Changing a nanobody against an S4 domain protein

The starting design is a 117-residue nanobody modelled against an RNA-binding S4 domain-containing protein from a Saprospiraceae bacterium. Every structure and binding outcome here is computed, and none is measured.

Target: MTSNKLRIDKWLWCVRIFKSRSIAAEYCRKGRVQCGDQELKPSSQIENGMVITVRKDSIRYSYRICSLPAQRLSATLAKDCFENLTPQEELNRLHEKQTSHFYRSDGIRPTKKERRELEEFLEDF

Starting design: EVQLVESGGGLVQTGGSLRLSCTASGSDFLFDAMGWYRQVPGTQYELVAGIADGGIAKYEDSVKGRFTISRDNAKNTLYLQMNSLKPEDTGMYYCAGIVLAFLLDSWGQGTQVTVSS

Computed backbone of the complex, before any changes:
């Protein structure tokens, strides 16, 4: 049973954006979690329909909140709790980082098809 | 940034065993799924084994019963126990992981496994 509101630090942990609630709270305290121009404190309440941003590794990710789980979810269930709205400009910067990482792996990069094989495991849960 | 570092490869005789390890450093997140790929140069990558967070594992048919994938979420480490190794298992083995929330695909640099006759 989900509530109408939930603390942002708990939500970030429940939907698997961060591996622990204390890390989520730390991001909030550092001003890296926002709704519009407003920085969210760890205790800030959020609700469905809100759009939040999380700044990590120089990338600003944007999410629309779609559900408020009461406990930490599996990857399969967590993916339905938010919609990723990250702008294309940020996705371009993310792709540049991923490309640089793949060059270090031996100069031969996996195809897009090969990378998605792991994602397909999430559909079986 | 997150780095995946493989270890445990080497030269081993047919019938031998190796245990591969892959550790994610500097990670504030857990991977939603992780896996081991292998490649013989000039061929496509082959997903040998994959595991979702929650412990469900899948294997390529040619390694079922011989290889075991596992992960230790506390250490953010992925393992591949390879038993009854055959020359056809020879290749470069790569650890890979995905995080859906950050649209992240991570790959390591690989560790060589060579199985001699």
């Amino acid at each position: 049973m989900t509530s109408n509101k939930l603390r942002i630090d708990k939500w970030l942990w429940c939907v698997r954006i961060f591996k622990s609630r204390s890390i989520a709270a730390e991001y909030c305290r550092k001003g890296r979690v926002q709704c519009g121009d407003q920085e969210l404190k760890p205790s800030s309440q959020i609700e469905n329909g809100m759009v939040i941003t999380v700044r990590k590794d120089s990338i600003r990710y944007s999410y629309r909140i779609c559900s408020l789980p009461a406990q930490r979810l599996s990857a399969t269930l967590a993916k339905d709790c938010f919609e990723n709205l990250t702008p294309q400009e940020e996705l371009n910067r993310l792709h540049e980082k991923q490309t640089s990482h793949f060059y270090r792996s031996d100069g031969i990069r996996p195809t897009k098809k090969e990378r998605r094989e792991l994602e397909e495991f999430l559909e079986d849960f | 940034e997150v780095q995946l570092v493989e270890s445990g490869g080497g030269l081993v005789q047919t019938g031998g065993s190796l245990r591969l390890s892959c550790t994610a450093s500097g990670s504030d997140f857990l991977f939603d799924a992780m896996g081991w790929y292998r490649q013989v140069p000039g061929t496509q990558y082959e997903l040998v084994a994959g595991i979702a967070d929650g412990g469900i594992a899948k294997y390529e048919d040619s390694v079922k019963g011989r290889f075991t994938i596992s992960r230790d979420n506390a250490k953010n480490t992925l393992y591949l126990q390879m038993n009854s190794l055959k020359p056809e298992d020879t290749g470069m083995y790569y650890c890979a992981g995905i995080v859906l929330a950050f649209l992240l695909d991570s790959w390591g640099q690989g560790t060589q496994v060579t199985v001699s006759s």

Numbering runs sequentially along each chain, with no antibody scheme. The binder's CDR1 lies by target K19 and Y27, and its CDR3 reaches target I17, K56, Y61 and N84. CDR2, part of CDR3 and the framework cover the target's C-terminal stretch, from P110 to F125. Each mutant is built on and compared with the reference, the best design so far.

A colleague thinks F102G, in CDR3, weakens binding. Is that so?

Result: Yes, predicted binding is far weaker. Binder F102 nestles among target I17, F18, K56 and Y61, with a backbone hydrogen bond to Y61. The glycine mutant cannot be placed reliably, so its contacts are unknown. Losing the side chain plausibly empties a greasy site and loosens the loop.

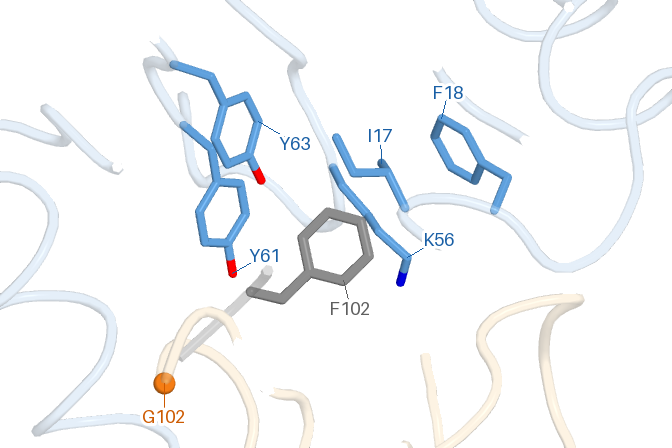
F102G laid onto the earlier design's pose, with the old side chain gray, the new residue orange, and target I17, F18, K56, Y61 and Y63 blue. Only one of the repeated predictions is pictured each time, with dashes for its possible hydrogen bonds; the text goes by what most predictions agree on, which may be fewer bonds.

True or false: with G97M, in CDR3, the binder falls short of the reference.

Result: True, it is predicted to bind less well. The glycine grazes target L118, while methionine finds no lasting partner. Binder S27 and D28 lose their backbone bonds to target K19, though D28 gains a salt bridge to target K56. The added bulk may shift the loops.

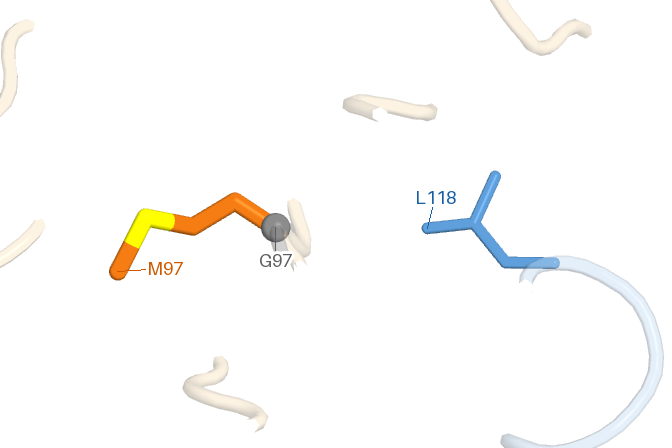
G97M beside target L118.

If the reference acquires L103N and D105E, both in CDR3, which way does binding move?

Result: Upward, by the prediction, and this mutant becomes the reference. Asparagine hydrogen-bonds to target N84, which leucine only leans against, and still touches target L91. Glutamate keeps the salt bridge to target R115 with a longer reach. Binder Y37 also gains a bond to that arginine's backbone. This mutant cannot tell us which change helps.

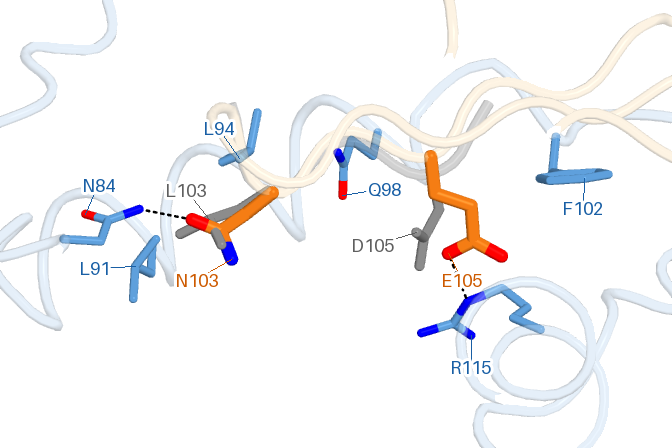
L103N and D105E with target N84, L91, Q98 and R115.

Is my colleague right that L30I in CDR1, with G50S in CDR2, binds more poorly?

Result: No, modelled binding is stronger, and both changes carry forward. Isoleucine settles against target K19, which the reference's leucine only brushes. Serine rests on target F121, which glycine hardly reaches, and binder A33 joins it there. Closer packing may outweigh the lost salt bridge between binder K58 and target D124.

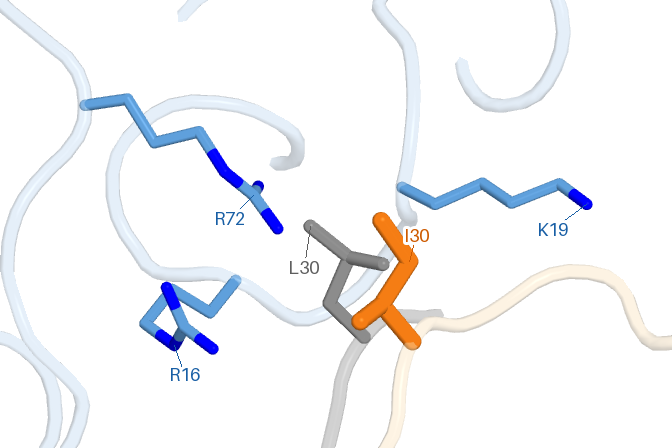
L30I near target R16, K19 and R72.

True or false: N103L, restoring the original CDR3 residue, costs binding.

Result: False, predicted binding is about equal, so the reference stays. Leucine trades the hydrogen bond to target N84 for simple contact and keeps the backbone bond to target Q98. Asparagine seems dispensable, which hints that D105E mattered more in the earlier pair.

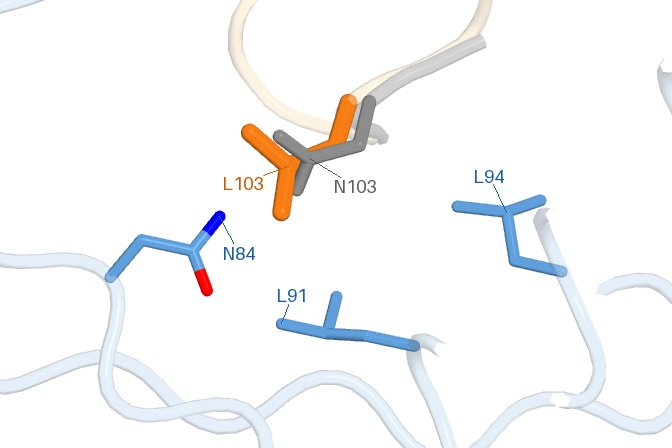
N103L with target N84, L91 and L94.

Suppose F29H in CDR1 and L100R in CDR3 are added. Where does binding go?

Result: Sharply downward in the model. Binder F29 lies against target K56, which histidine only skims. Arginine keeps leucine's contact with target L122 but leaves target E119 for K79. A positive charge beside that lysine may be unwelcome, though either change could be responsible.

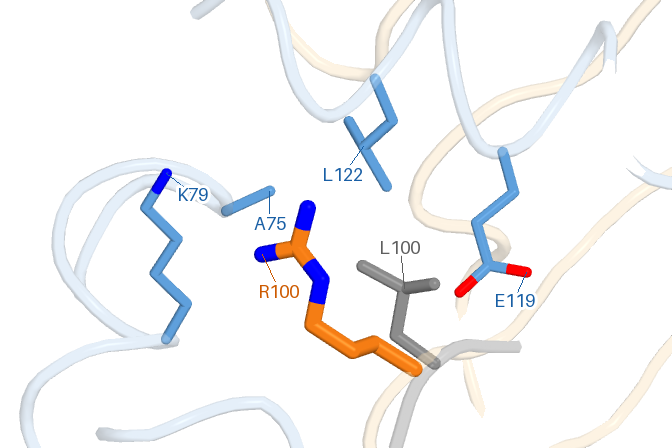
L100R among target A75, K79, E119 and L122.

My colleague expects I56E in CDR2, with F102D in CDR3, to bind less well. Do you agree?

Result: Yes, computed binding drops. Glutamate still touches target F125, but sets a charge against a ring that suits isoleucine. Aspartate forms a salt bridge with target K56 while losing target I17 and the backbone bond to target Y61. Both swap a hydrophobic side chain for an acid, and the new bridge apparently cannot compensate.

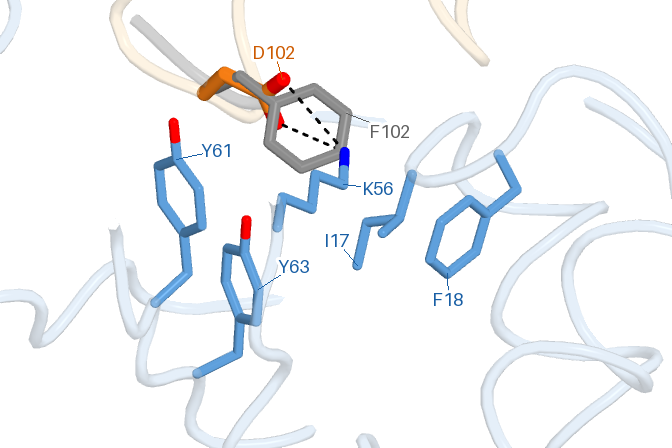
F102D with target I17, F18, K56, Y61 and Y63.

True or false: K58Y in CDR2, with A96T in CDR3, leaves the binder weaker.

Result: True, and the predicted loss is large. Tyrosine meets target F121 as lysine does, while threonine loses alanine's faint touch on target L118. Binder Y37 and Y45 lose hydrogen bonds to target R115 and E114, respectively. The framework may sit less well on this helix, but the cause is not isolated.

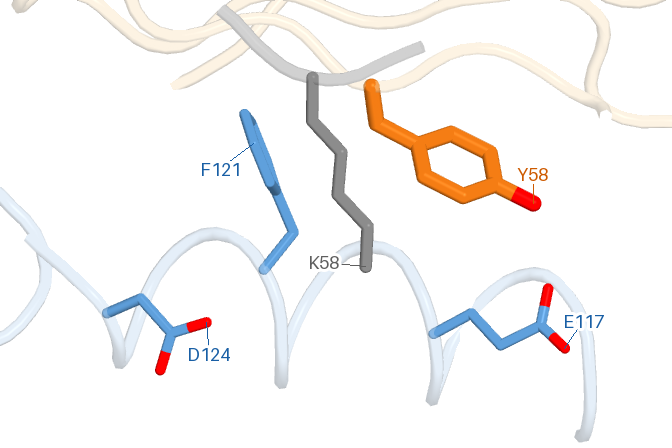
K58Y near target E117, F121 and D124.

What happens to binding if I30L in CDR1 and E105D in CDR3 restore their starting residues?

Result: It is predicted to fall. Leucine still contacts target K19, and aspartate still pairs with target R115. However, the same bonds from binder Y37 and Y45 disappear, and binder A33 leaves target L118. Perhaps the shorter acid holds its bridge at the framework's expense.

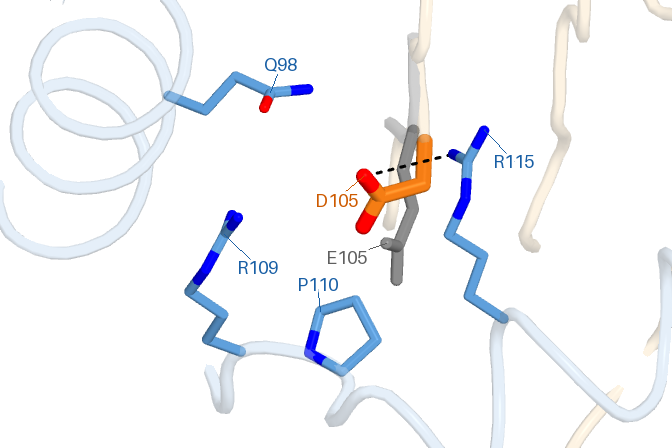
E105D with target Q98, R109, P110 and R115.

Does F102L, in CDR3, bind more poorly, as my colleague believes?

Result: No, it is predicted to bind more strongly and becomes the reference. Leucine gives up target I17 but keeps target K56 and Y61, including the backbone bond, and binder A101 gains target F82. Taken with glycine and aspartate, this suggests the site favors a hydrophobic side chain that need not be aromatic.

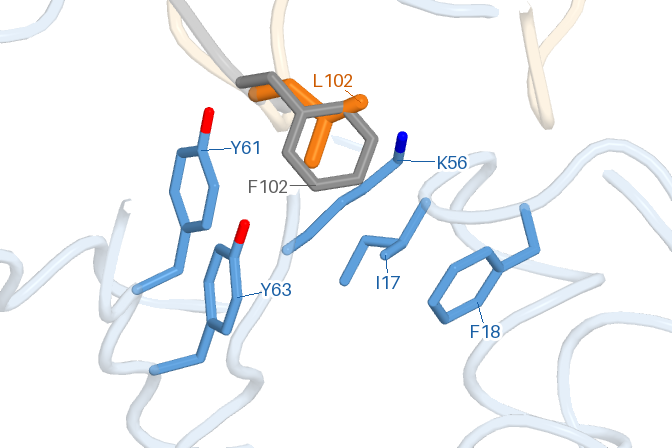
F102L with target I17, F18, K56, Y61 and Y63.

True or false: N103R, in CDR3, lowers binding.

Result: False, modelled binding is comparable, and asparagine stays. Arginine lies along target N84 and L91 and keeps the backbone bond to target Q98. Asparagine, leucine and arginine all make that bond, which may explain the tolerance here.

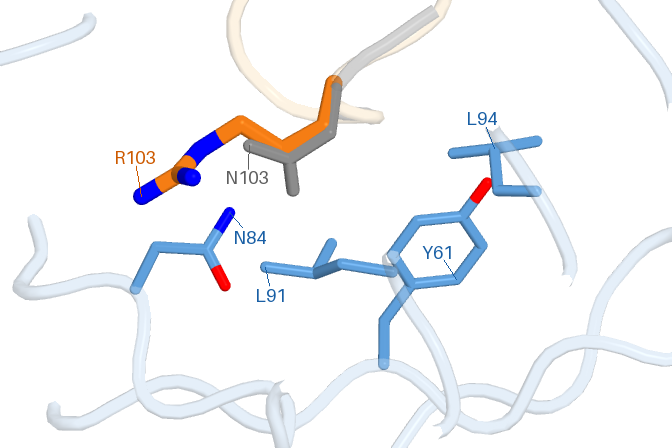
N103R with target Y61, N84, L91 and L94.

If the reference takes on V99L, in CDR3, how does binding respond?

Result: It is expected to stay flat, so valine remains. Both side chains only graze target R16, and the extra carbon finds nothing new to hold.

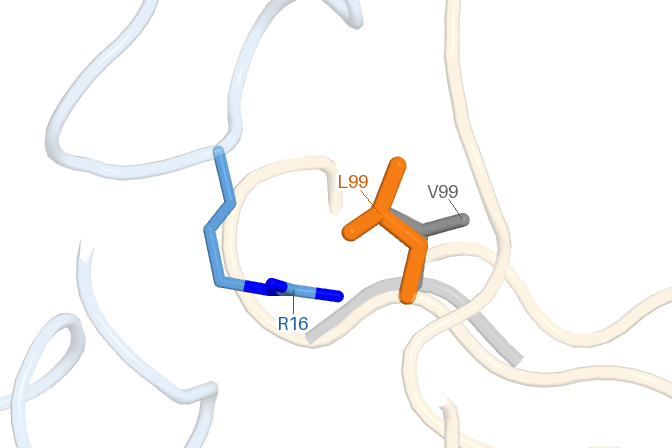
V99L beside target R16.

My colleague suspects A96L, in CDR3, weakens binding. Does it?

Result: No, predicted binding is similar, and the change is not kept. Leucine presses against target E114 and L118, where alanine hardly reaches L118. Meanwhile binder A33 loses target L118 and binder D32 loses target L122, so gains and losses may cancel.

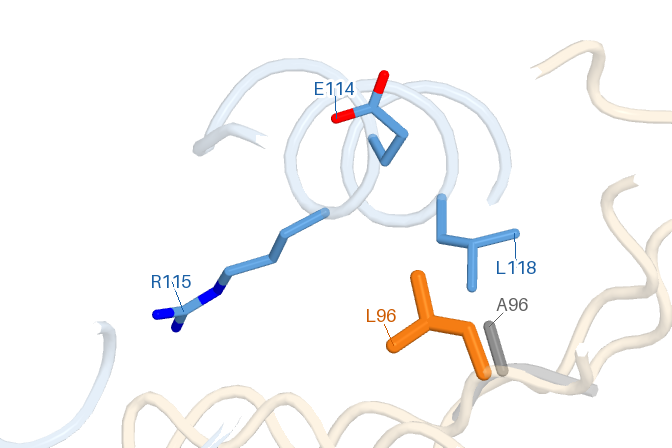
A96L with target E114, R115 and L118.

True or false: S27E in CDR1, with S50I in CDR2, binds less well than the reference.

Result: True, far less well in the model. Glutamate, like serine, scarcely meets target K19. Isoleucine adds target L118 to serine's contact with F121, but binder A33 loses L118, and binder Y37 loses its bonds to the backbone of target R115 and L118. Crowding at position 50 is plausible, though S27E may contribute.

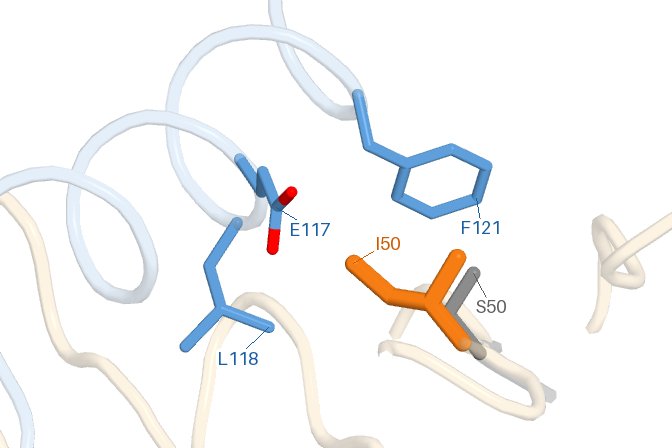
S50I with target E117, L118 and F121.

Given I30L in CDR1 and L100I in CDR3, which direction does binding take?

Result: Probably neither, as the prediction is level, and the reference stays. Leucine at 30 loosens contact with target K19. Isoleucine at 100 keeps target E119 and L122 and exchanges A75 for K79. Unless these changes offset each other, position 30 matters little, pointing to G50S and E105D in the earlier pairs.

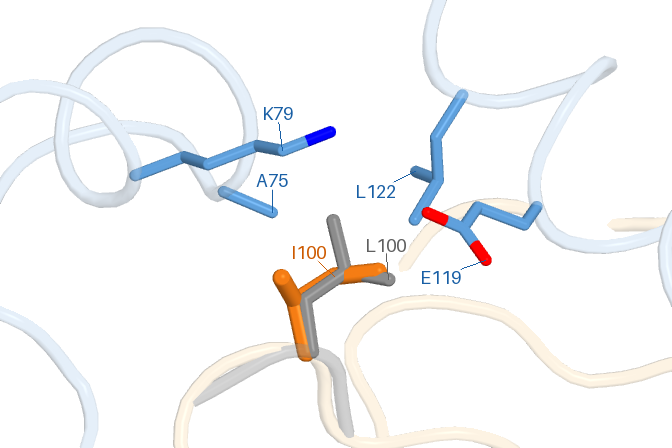
L100I among target A75, K79, E119 and L122.

The best design overall carries L30I, G50S, F102L, L103N and D105E. It is predicted to bind far better than the start, with a confidently modelled interface.

Final design: EVQLVESGGGLVQTGGSLRLSCTASGSDFIFDAMGWYRQVPGTQYELVASIADGGIAKYEDSVKGRFTISRDNAKNTLYLQMNSLKPEDTGMYYCAGIVLALNLESWGQGTQVTVSS

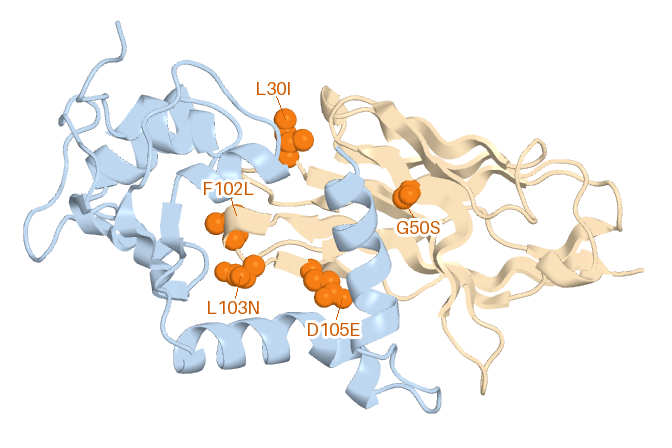
The whole final complex, with the target pale blue, the binder pale orange and side chains that differ from the start as orange spheres.

What does this target want from a binder? The predictions favor a hydrophobic side chain at binder 102, best leucine among those tried, against target K56 and Y61. They favor nonpolar cover for target L118, F121, L122 and F125, supplied by binder A33, A52, I56, I98 and L100. Around this, binder D32 and D53 pair with target R16, binder D28 holds target K19 and Y27, and binder Y37 bonds to the helix backbone. Paired changes suggest glutamate at binder 105 for target R115, and a small serine at 50 against target F121. Binder position 103 is tolerant, and leucine makes little difference at 96 or 99.

The predictions disfavor glycine at binder 102 and methionine at 97. With less certainty, since these changes came in pairs, they argue against charges at 56, 100 and 102 and bulk at 50. They give no reward for a new contact that comes at the cost of established ones.